# Fitting a helical minibinder to a mycobacterial SnoaL-like protein

The surface covered by this binder was made of two loops, rich in glycine, proline and leucine, and the helix and short tail that end the target's chain. It offered greasy side chains interspersed with exposed backbone. The target was a SnoaL-like domain-containing protein from an unclassified Mycolicibacterium, and the binder was an 89-residue miniprotein that met it with two helices.

Target sequence: MKHDLIQRYRHIERLWVSQRWEDWVETTAPGYLFTPGLGPDRDAHATVAWSRALFQAFPDITQTVQHVVADATTAAGVTRFRATHTRTLDLGLGVPLMATGRAVDLVYVKLLDFDDGLVVRDRQVMDTVALLRALSAP

Starting binder: SKKENEKNKGIIKGLEGILEILRDEIIELQIKKKELAKEKREAEEEGDDEEEIEEIEEEMEIYQQMLLIVLILYVILFEAMHIIKREMQ

The predicted pose of the binder on its target:
């Protein structure tokens, strides 16, 4: 059971970084809700839209899942996110962030709550000030 | 309650106005930062005015700090506004 959720966590992250959006949506339960750590909560389709905007601004995103733990219903992982800010970014905040050409390199924590093998709750915690500092760099 | 919702609508309207001002400031700061980066590149390509490059870099640091501060403020107020909107629904 725990190894299954750890493997599902890693699989879901691979789908996301590979931009396999149809497959990614199939991992979510009805009523899925994503709390991104910056900006409003999103359902599955809104999360895909937000994710597409990220890849548009950061076409070279890579992720390294550093550690994953799980209990019977929840998997929690630590992921290093790296990218270059080469196009205008819209984080759903109503303000465009012009390309800086600078590297973004940060770590985030994500908790995935599962119901019957599907993700029902997706909570992300990250250092928002570190992100904003990277996005405001010269 | 109806009275709380009317008060909250007033608060939201005020926050929207503040966010508009901050949005315009963020855009202006980004434009100025981009202009300074261009000036720095041109000075570097000419290869001769180290003091001028340093002055540009110092100015860029000022605009970077201003942009960071205004961005943090914008995010805080944006999140606060959307929390209030959710409570009204």
């Amino acid at each position: 059971m725990k190894h299954d959720l750890i493997q599902r966590y890693r699989h879901i992250e691979r789908l996301w970084v590979s931009q396999r959006w149809e497959d990614w949506v199939e991992t979510t339960a009805p009523g899925y809700l994503f709390t991104p750590g910056l900006g409003p909560d999103r359902d599955a389709h809104a999360t895909v839209a937000w994710s597409r905007a990220l890849f548009q601004a950061f076409p070279d995103i890579t992720q390294t899942v550093q550690h994953v733990v799980a209990d019977a219903t929840t998997a929690a992982g630590v992921t290093r996110f790296r990218a270059t800010h080469t196009r205008t970014l819209d984080l759903g905040l109503g303000v465009p962030l012009m390309a800086t050409g600078r590297a973004v390199d940060l770590v985030y924590v994500k908790l995935l709550d599962f119901d019957d093998g599907l993700v029902v709750r997706d909570r992300q915690v990250m250092d928002t000030v570190a992100l904003l500092r990277a996005l405001s760099a010269p | 309650s109806k009275k709380e919702n009317e008060k909250n609508k007033g608060i939201i309207k005020g926050l929207e106005g503040i966010l508009e001002i901050l949005r315009d400031e963020i855009i202006e700061l980004q434009i100025k930062k981009k202009e300074l980066a261009k000036e720095k590149r041109e000075a570097e390509e000419e290869g001769d005015d180290e003091e001028e490059i340093e002055e540009i870099e110092e100015e860029m640091e000022i605009y970077q700090q201003m942009l960071l501060i205004v961005l943090i403020l914008y995010v805080i107020l944006f999140e606060a506004m959307h929390i209030i909107k959710r409570e009204m629904q």

Nothing here was measured: the structures were predicted, and every effect on binding was judged from how a model scored the interface. A script picked the swaps, all in the binder, and each mutant was built on and compared with the best design so far, called the reference.

## Both helices and the target's loops

Q30Y/Q64Y/E79R sharply reduced predicted binding. The binder's Gln30 had hydrogen-bonded to the target backbone at Pro96 and Met98, its Gln64 had rested on the target's Ala137 and Pro138, and its Glu79 had bonded to the backbone of target Gly39. The mutant could not be placed reliably. Disrupted backbone bonds were a plausible cause, but no single swap could be blamed.

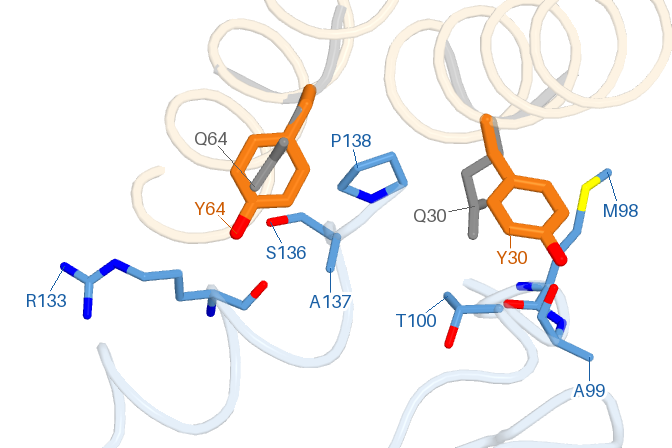
Q30Y and Q64Y laid onto the earlier pose near target Met98, Ala137 and Pro138, with old side chains gray, new ones orange and target residues blue. Here and below, any dashes link polar atoms that lie close in one sampled model; the description keeps to bonds found in a majority of the models.

M60K/Y74H/V75T was far inferior by the score, and its binding position was uncertain. The binder's Tyr74 had lain against target Leu93 and Val95 while bonding to the Leu93 backbone, a double job that a shorter histidine might not manage. Threonine put a hydroxyl where binder Val75 had met target Leu38, while binder Met60 had only grazed the target's tail.

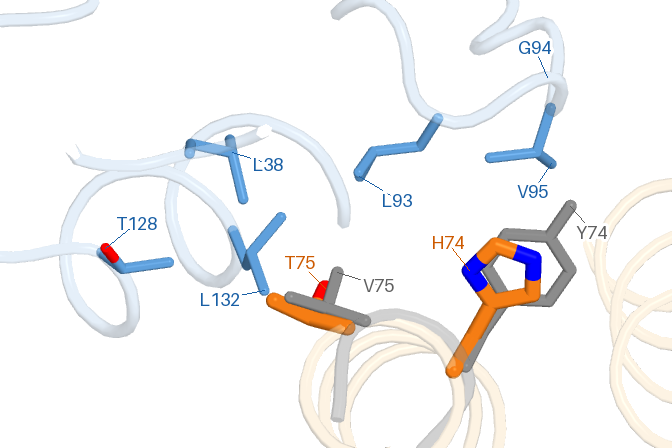
Y74H and V75T beside target Leu38, Leu93 and Val95.

K34H left predicted binding unchanged. The binder's Lys34 had made no lasting contact, whereas histidine settled against target Met98. Rings often pair well with methionine, but this added contact did not displace the starting design as the reference.

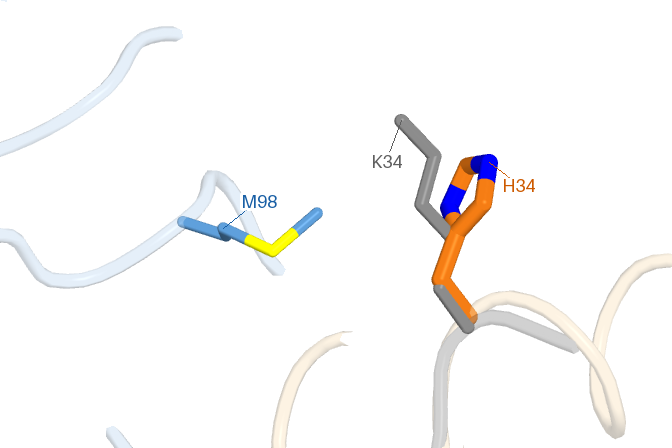
K34H next to target Met98.

## The target's C-terminal helix and its neighbors

With Q64L, predicted affinity fell. Leucine touched the same target residues as glutamine, Ala137 and Pro138, so the contacts did not explain the drop. Perhaps a spot so near the target's chain end suited a side chain with a polar tip.

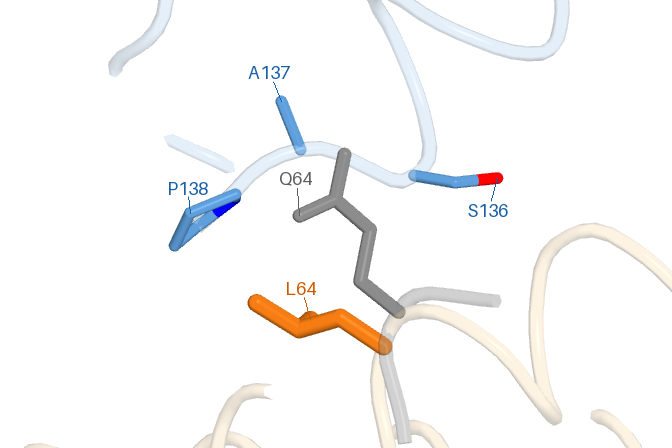
Q64L beside target Ser136, Ala137 and Pro138.

R23V/L67F/E79K had a strongly negative predicted effect and produced no dependable pose. The binder's Arg23 had bonded to the backbone of target Gly94 and leaned on Val95, and a valine side chain cannot hydrogen-bond. The mutant also enlarged binder Leu67, which had sat against target Ser136, and reversed the charge at binder position 79. Any of these could have contributed.

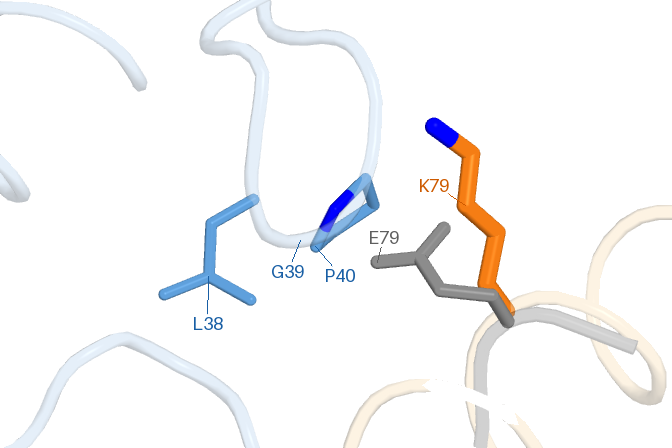
E79K laid onto the earlier pose near target Leu38, Gly39 and Pro40.

R23K/K33L/E39R scored level with the reference. Lysine, another long hydrogen-bond donor, kept arginine's contacts with target Gly94 and Val95. Leucine gave up binder Lys33's bond to the backbone of target Ala137, and binder position 39 stayed off the interface. New contacts may have compensated, as the binder's Lys34 bonded to the target's Ala99 backbone and its Gln64 reached target Ser136. The swaps were not kept.

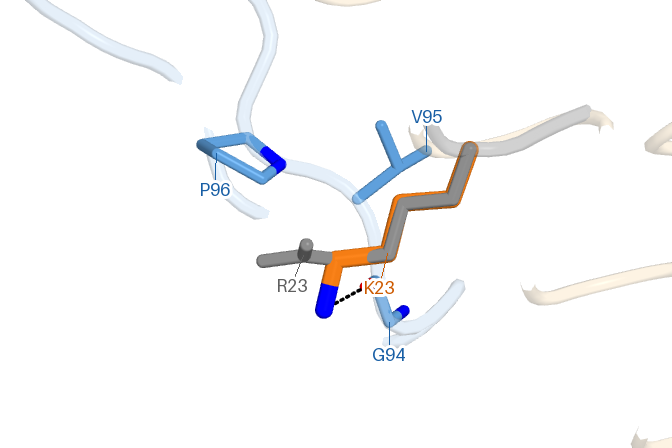
R23K alongside target Gly94, Val95 and Pro96.

L68I was expected to hurt binding. The binder's Leu68 had nestled against Leu132 and Arg133 on the target helix, but isoleucine only brushed that helix at Arg133 and Ser136. The two side chains are equally large, so shape was the likely issue: isoleucine branches closer to the backbone and apparently filled the space less well.

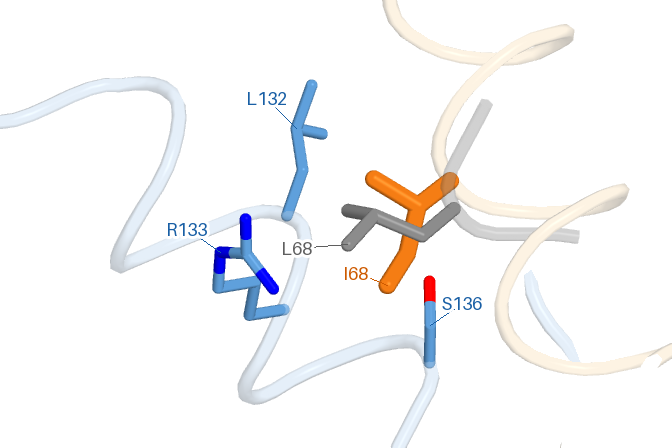
L68I facing target Leu132, Arg133 and Ser136.

L67F/L68W/F78E also lowered predicted affinity, with no trustworthy pose to inspect. Bulky rings replaced the binder leucines that had fitted against the target helix, and a charge replaced binder Phe78, which had covered target Leu93. Crowding and lost hydrophobic contact were both reasonable suspects.

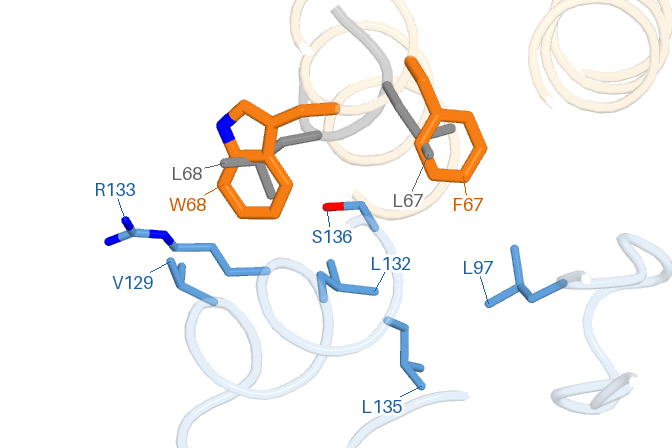
L68W and L67F near target Leu132, Arg133 and Ser136.

## Helix 2 and the loop around target Gly39

Q64Y/F78W/H82Y improved predicted binding and became the reference. The binder's Tyr64 added target Ser136 to glutamine's old contacts with Ala137 and Pro138. Its Trp78 kept phenylalanine's hold on target Leu93, bonded to that residue's backbone, and extended to Gly39 and Pro40. Where binder His82 had made no steady contact, tyrosine lay on target Pro40 and bonded to the Asp41 backbone.

Broad rings with polar groups seemed well matched to proline and bare backbone, though the credit belonged to the set. Since Q64Y had also been in the first mutant, it was unlikely to explain that loss alone.

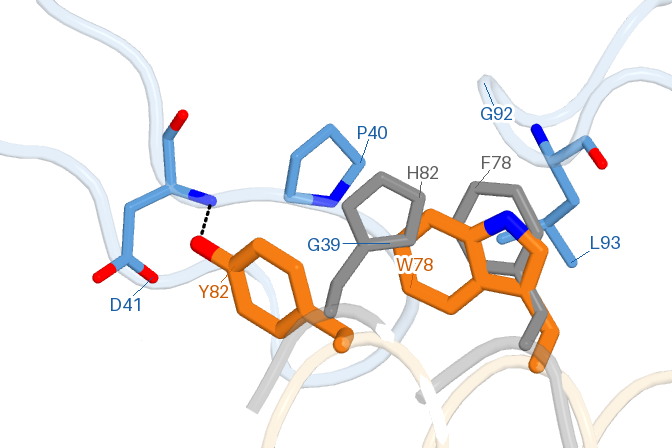
F78W and H82Y among target Gly39, Pro40, Asp41 and Leu93.

K34H/I83R was superior by the score, and both swaps were carried forward. In this reference, binder Lys34 already touched target Met98, and histidine did the same. Neither isoleucine nor arginine at binder position 83 engaged the target, so the contacts left the gain unexplained. K34H had been neutral alone, but in a different background, and I83R was never tested separately.

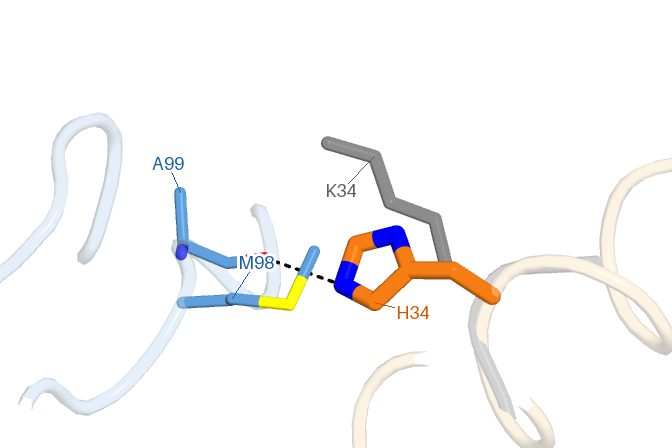
K34H near target Met98 and Ala99.

I84A made no difference to predicted affinity and was set aside. Binder position 84 was clear of the target before and after. The bond from binder Glu79 to target Gly39 disappeared in this model, hinting that it was not essential.

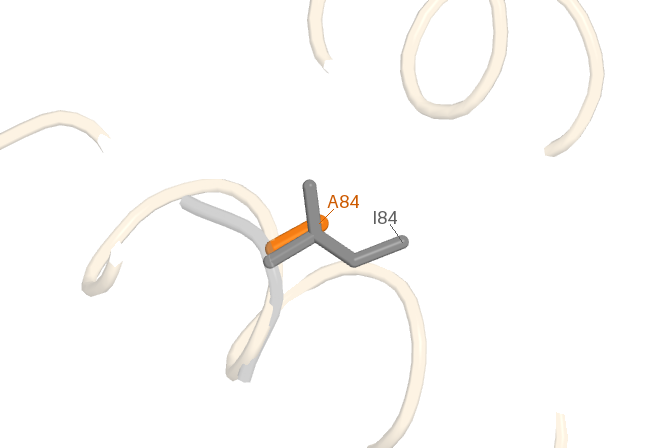
I84A, with no target residue close enough to draw.

With V75A, predicted affinity rose, giving a new reference. The binder's Val75 had pressed against target Leu38 and Leu132, which alanine only skimmed, while binder Glu79 gained contact with Leu38. The smaller side chain may have let helix 2 sit more comfortably against the loop. Here a lone swap was favored even though it reduced its own contacts.

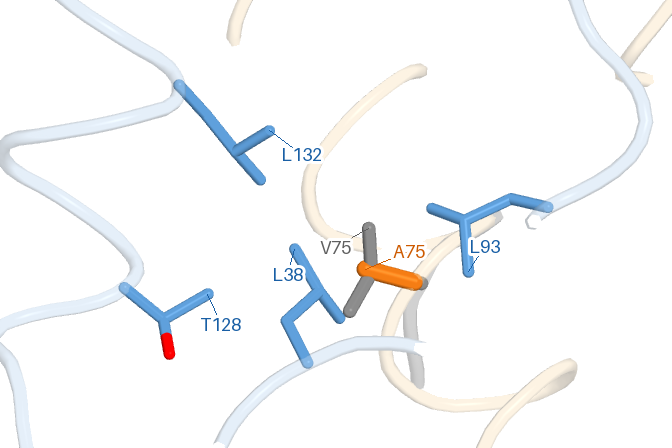
V75A near target Leu38 and Leu132.

E79Q/E87A had a neutral predicted effect and was not adopted. The binder's Gln79 kept the bond to the target's Gly39 backbone but lost the contact with Leu38, and binder position 87 remained unengaged. An amide can accept a hydrogen bond as a carboxylate does, so the negative charge appeared dispensable.

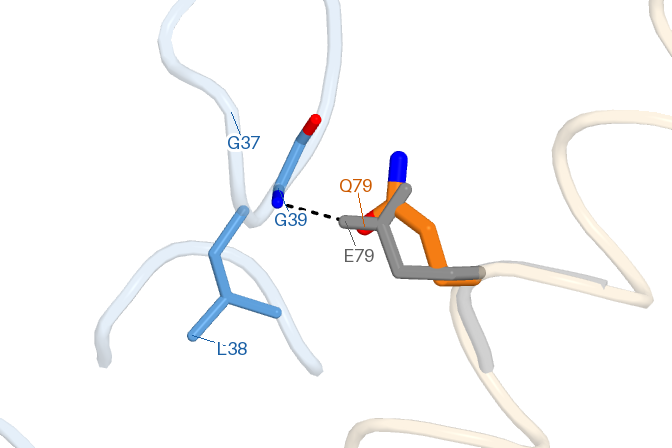
E79Q beside target Gly37, Leu38 and Gly39.

## The binder's outer surface and its loop-facing side

E35K/I84A left predicted binding where it was, and the reference stood. Neither binder position held on to the target, before or after. Elsewhere, the binder's Glu79 slipped off target Leu38 and its Tyr82 stopped packing against target Asp41, without evident cost.

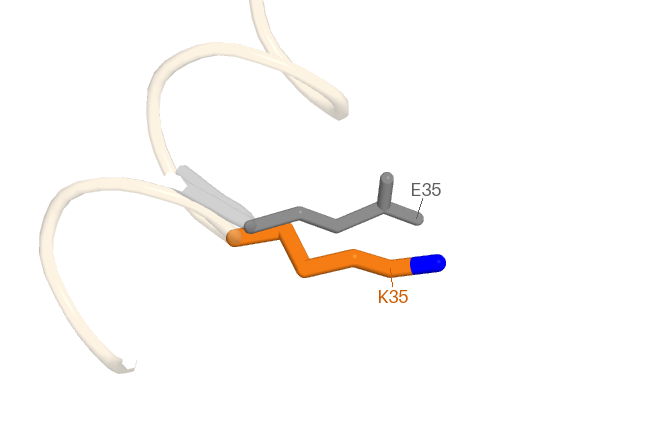
E35K, with no target residue within drawing range.

E52L/E55A/E57Q was neither superior nor inferior by the score. These binder glutamates lay outside the interface, as did their replacements, which probably explained why removing so much charge mattered so little. Binder Ile27 picked up a contact with target Pro96, but the mutant was not retained.

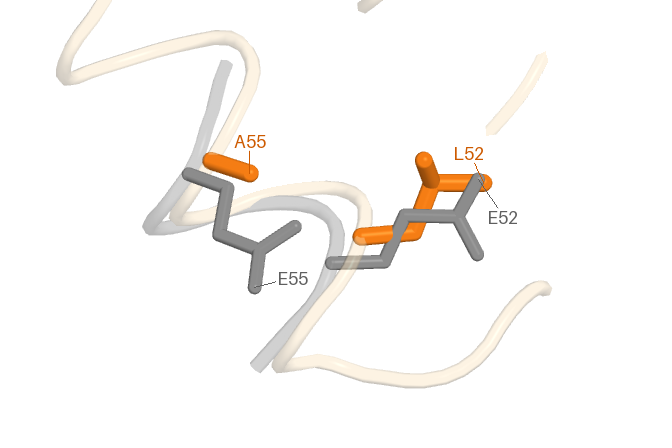
E52L and E55A, with no target residue near enough to show.

Q30L/I31D/H34L cut predicted affinity steeply, leaving the pose unresolved. All three binder positions had faced target Met98, Ile31 only lightly. Leucine could not reproduce Gln30's bonds to the target backbone at Pro96 and Met98, aspartate brought charge near the methionine, and His34's ring was gone. Both mutants that replaced Gln30 fared poorly, although neither isolated it.

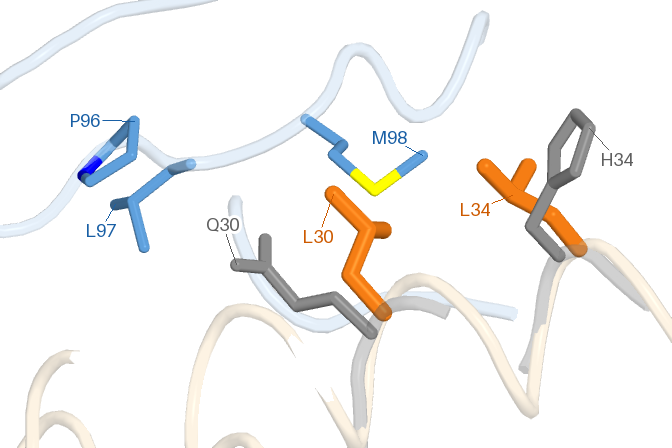
Q30L and H34L laid onto the earlier pose by target Pro96, Leu97 and Met98.

For A37F/E54A/E79Q, predicted binding was unchanged, and so was the reference. Binder positions 37 and 54 stayed out of contact. Glutamine at binder position 79 again kept the bond to target Gly39 and let go of Leu38, against which binder Ala75 now packed.

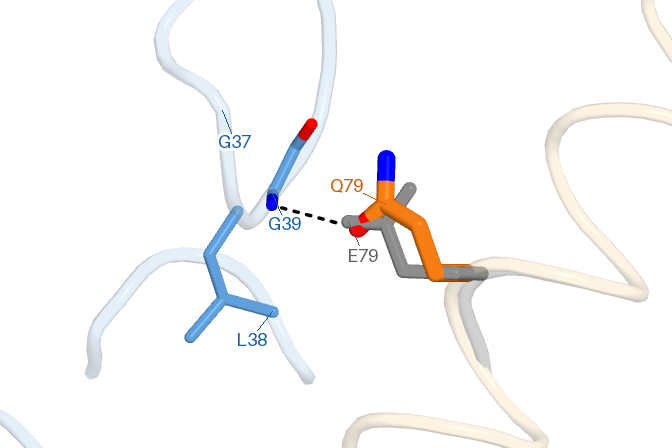
E79Q near target Gly37, Leu38 and Gly39.

L68K/Y74R/E79R was expected to hurt badly, and no convincing complex emerged. Positive charges replaced binder Leu68, which had faced target Leu132 and the positive Arg133, and binder Tyr74, which had covered target Leu93 and Val95. Arginine at binder position 79 also could not accept a hydrogen bond from target Gly39. Charge on these hydrophobic patches was a likely problem, though the effects could not be separated.

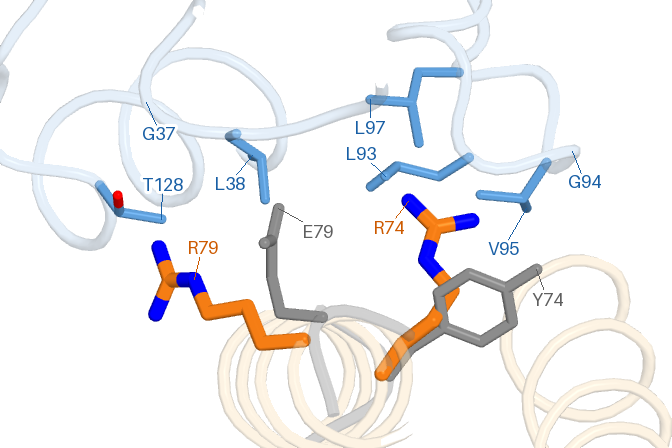
Y74R and E79R laid onto the earlier pose near target Leu38, Leu93 and Val95.

## What this surface asks of a binder

The best design was the reference reached with V75A. It carried K34H/Q64Y/V75A/F78W/H82Y/I83R, was far superior to the start by the score, and had a confidently predicted interface.

Final binder: SKKENEKNKGIIKGLEGILEILRDEIIELQIKKHELAKEKREAEEEGDDEEEIEEIEEEMEIYYQMLLIVLILYAILWEAMYRIKREMQ

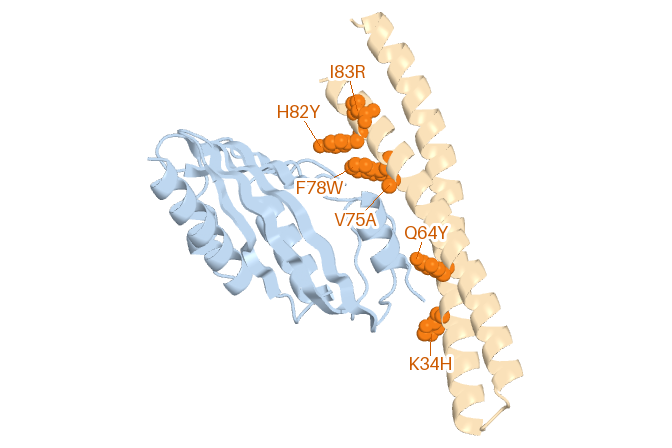
The final complex, with the target pale blue, the binder pale orange and side chains that differ from the start as orange spheres.

On binder helix 1, the predictions favored long polar side chains able to reach the target backbone: Arg23 (or lysine) at Gly94, and Gln30 at Pro96 and Met98. Beside them, the binder's Ile26 and His34 covered target Val95 and Met98, respectively.

On helix 2, they favored leucine at 68 against the target helix, Tyr74 against target Leu93 and Val95, and a small alanine at 75. The binder's Tyr64, Trp78 and Tyr82 were favored as a group, covering the target's tail and the loop around Pro40. Binder position 79 took either glutamate or glutamine. In the final model, the binder's Leu67, Leu71 and Ile72 also packed on target Ser136, Leu97 and Val129, and its Arg86 formed a salt bridge with target Asp41, though none was tested alone.

The clearest things to avoid were leucine at binder position 64 and isoleucine at 68, each predicted to hurt by itself. With less certainty, since the swaps came in combinations, the predictions also argued against replacing the binder's Gln30 or Tyr74, against charge at 68 or 78, and against lysine or arginine at 79.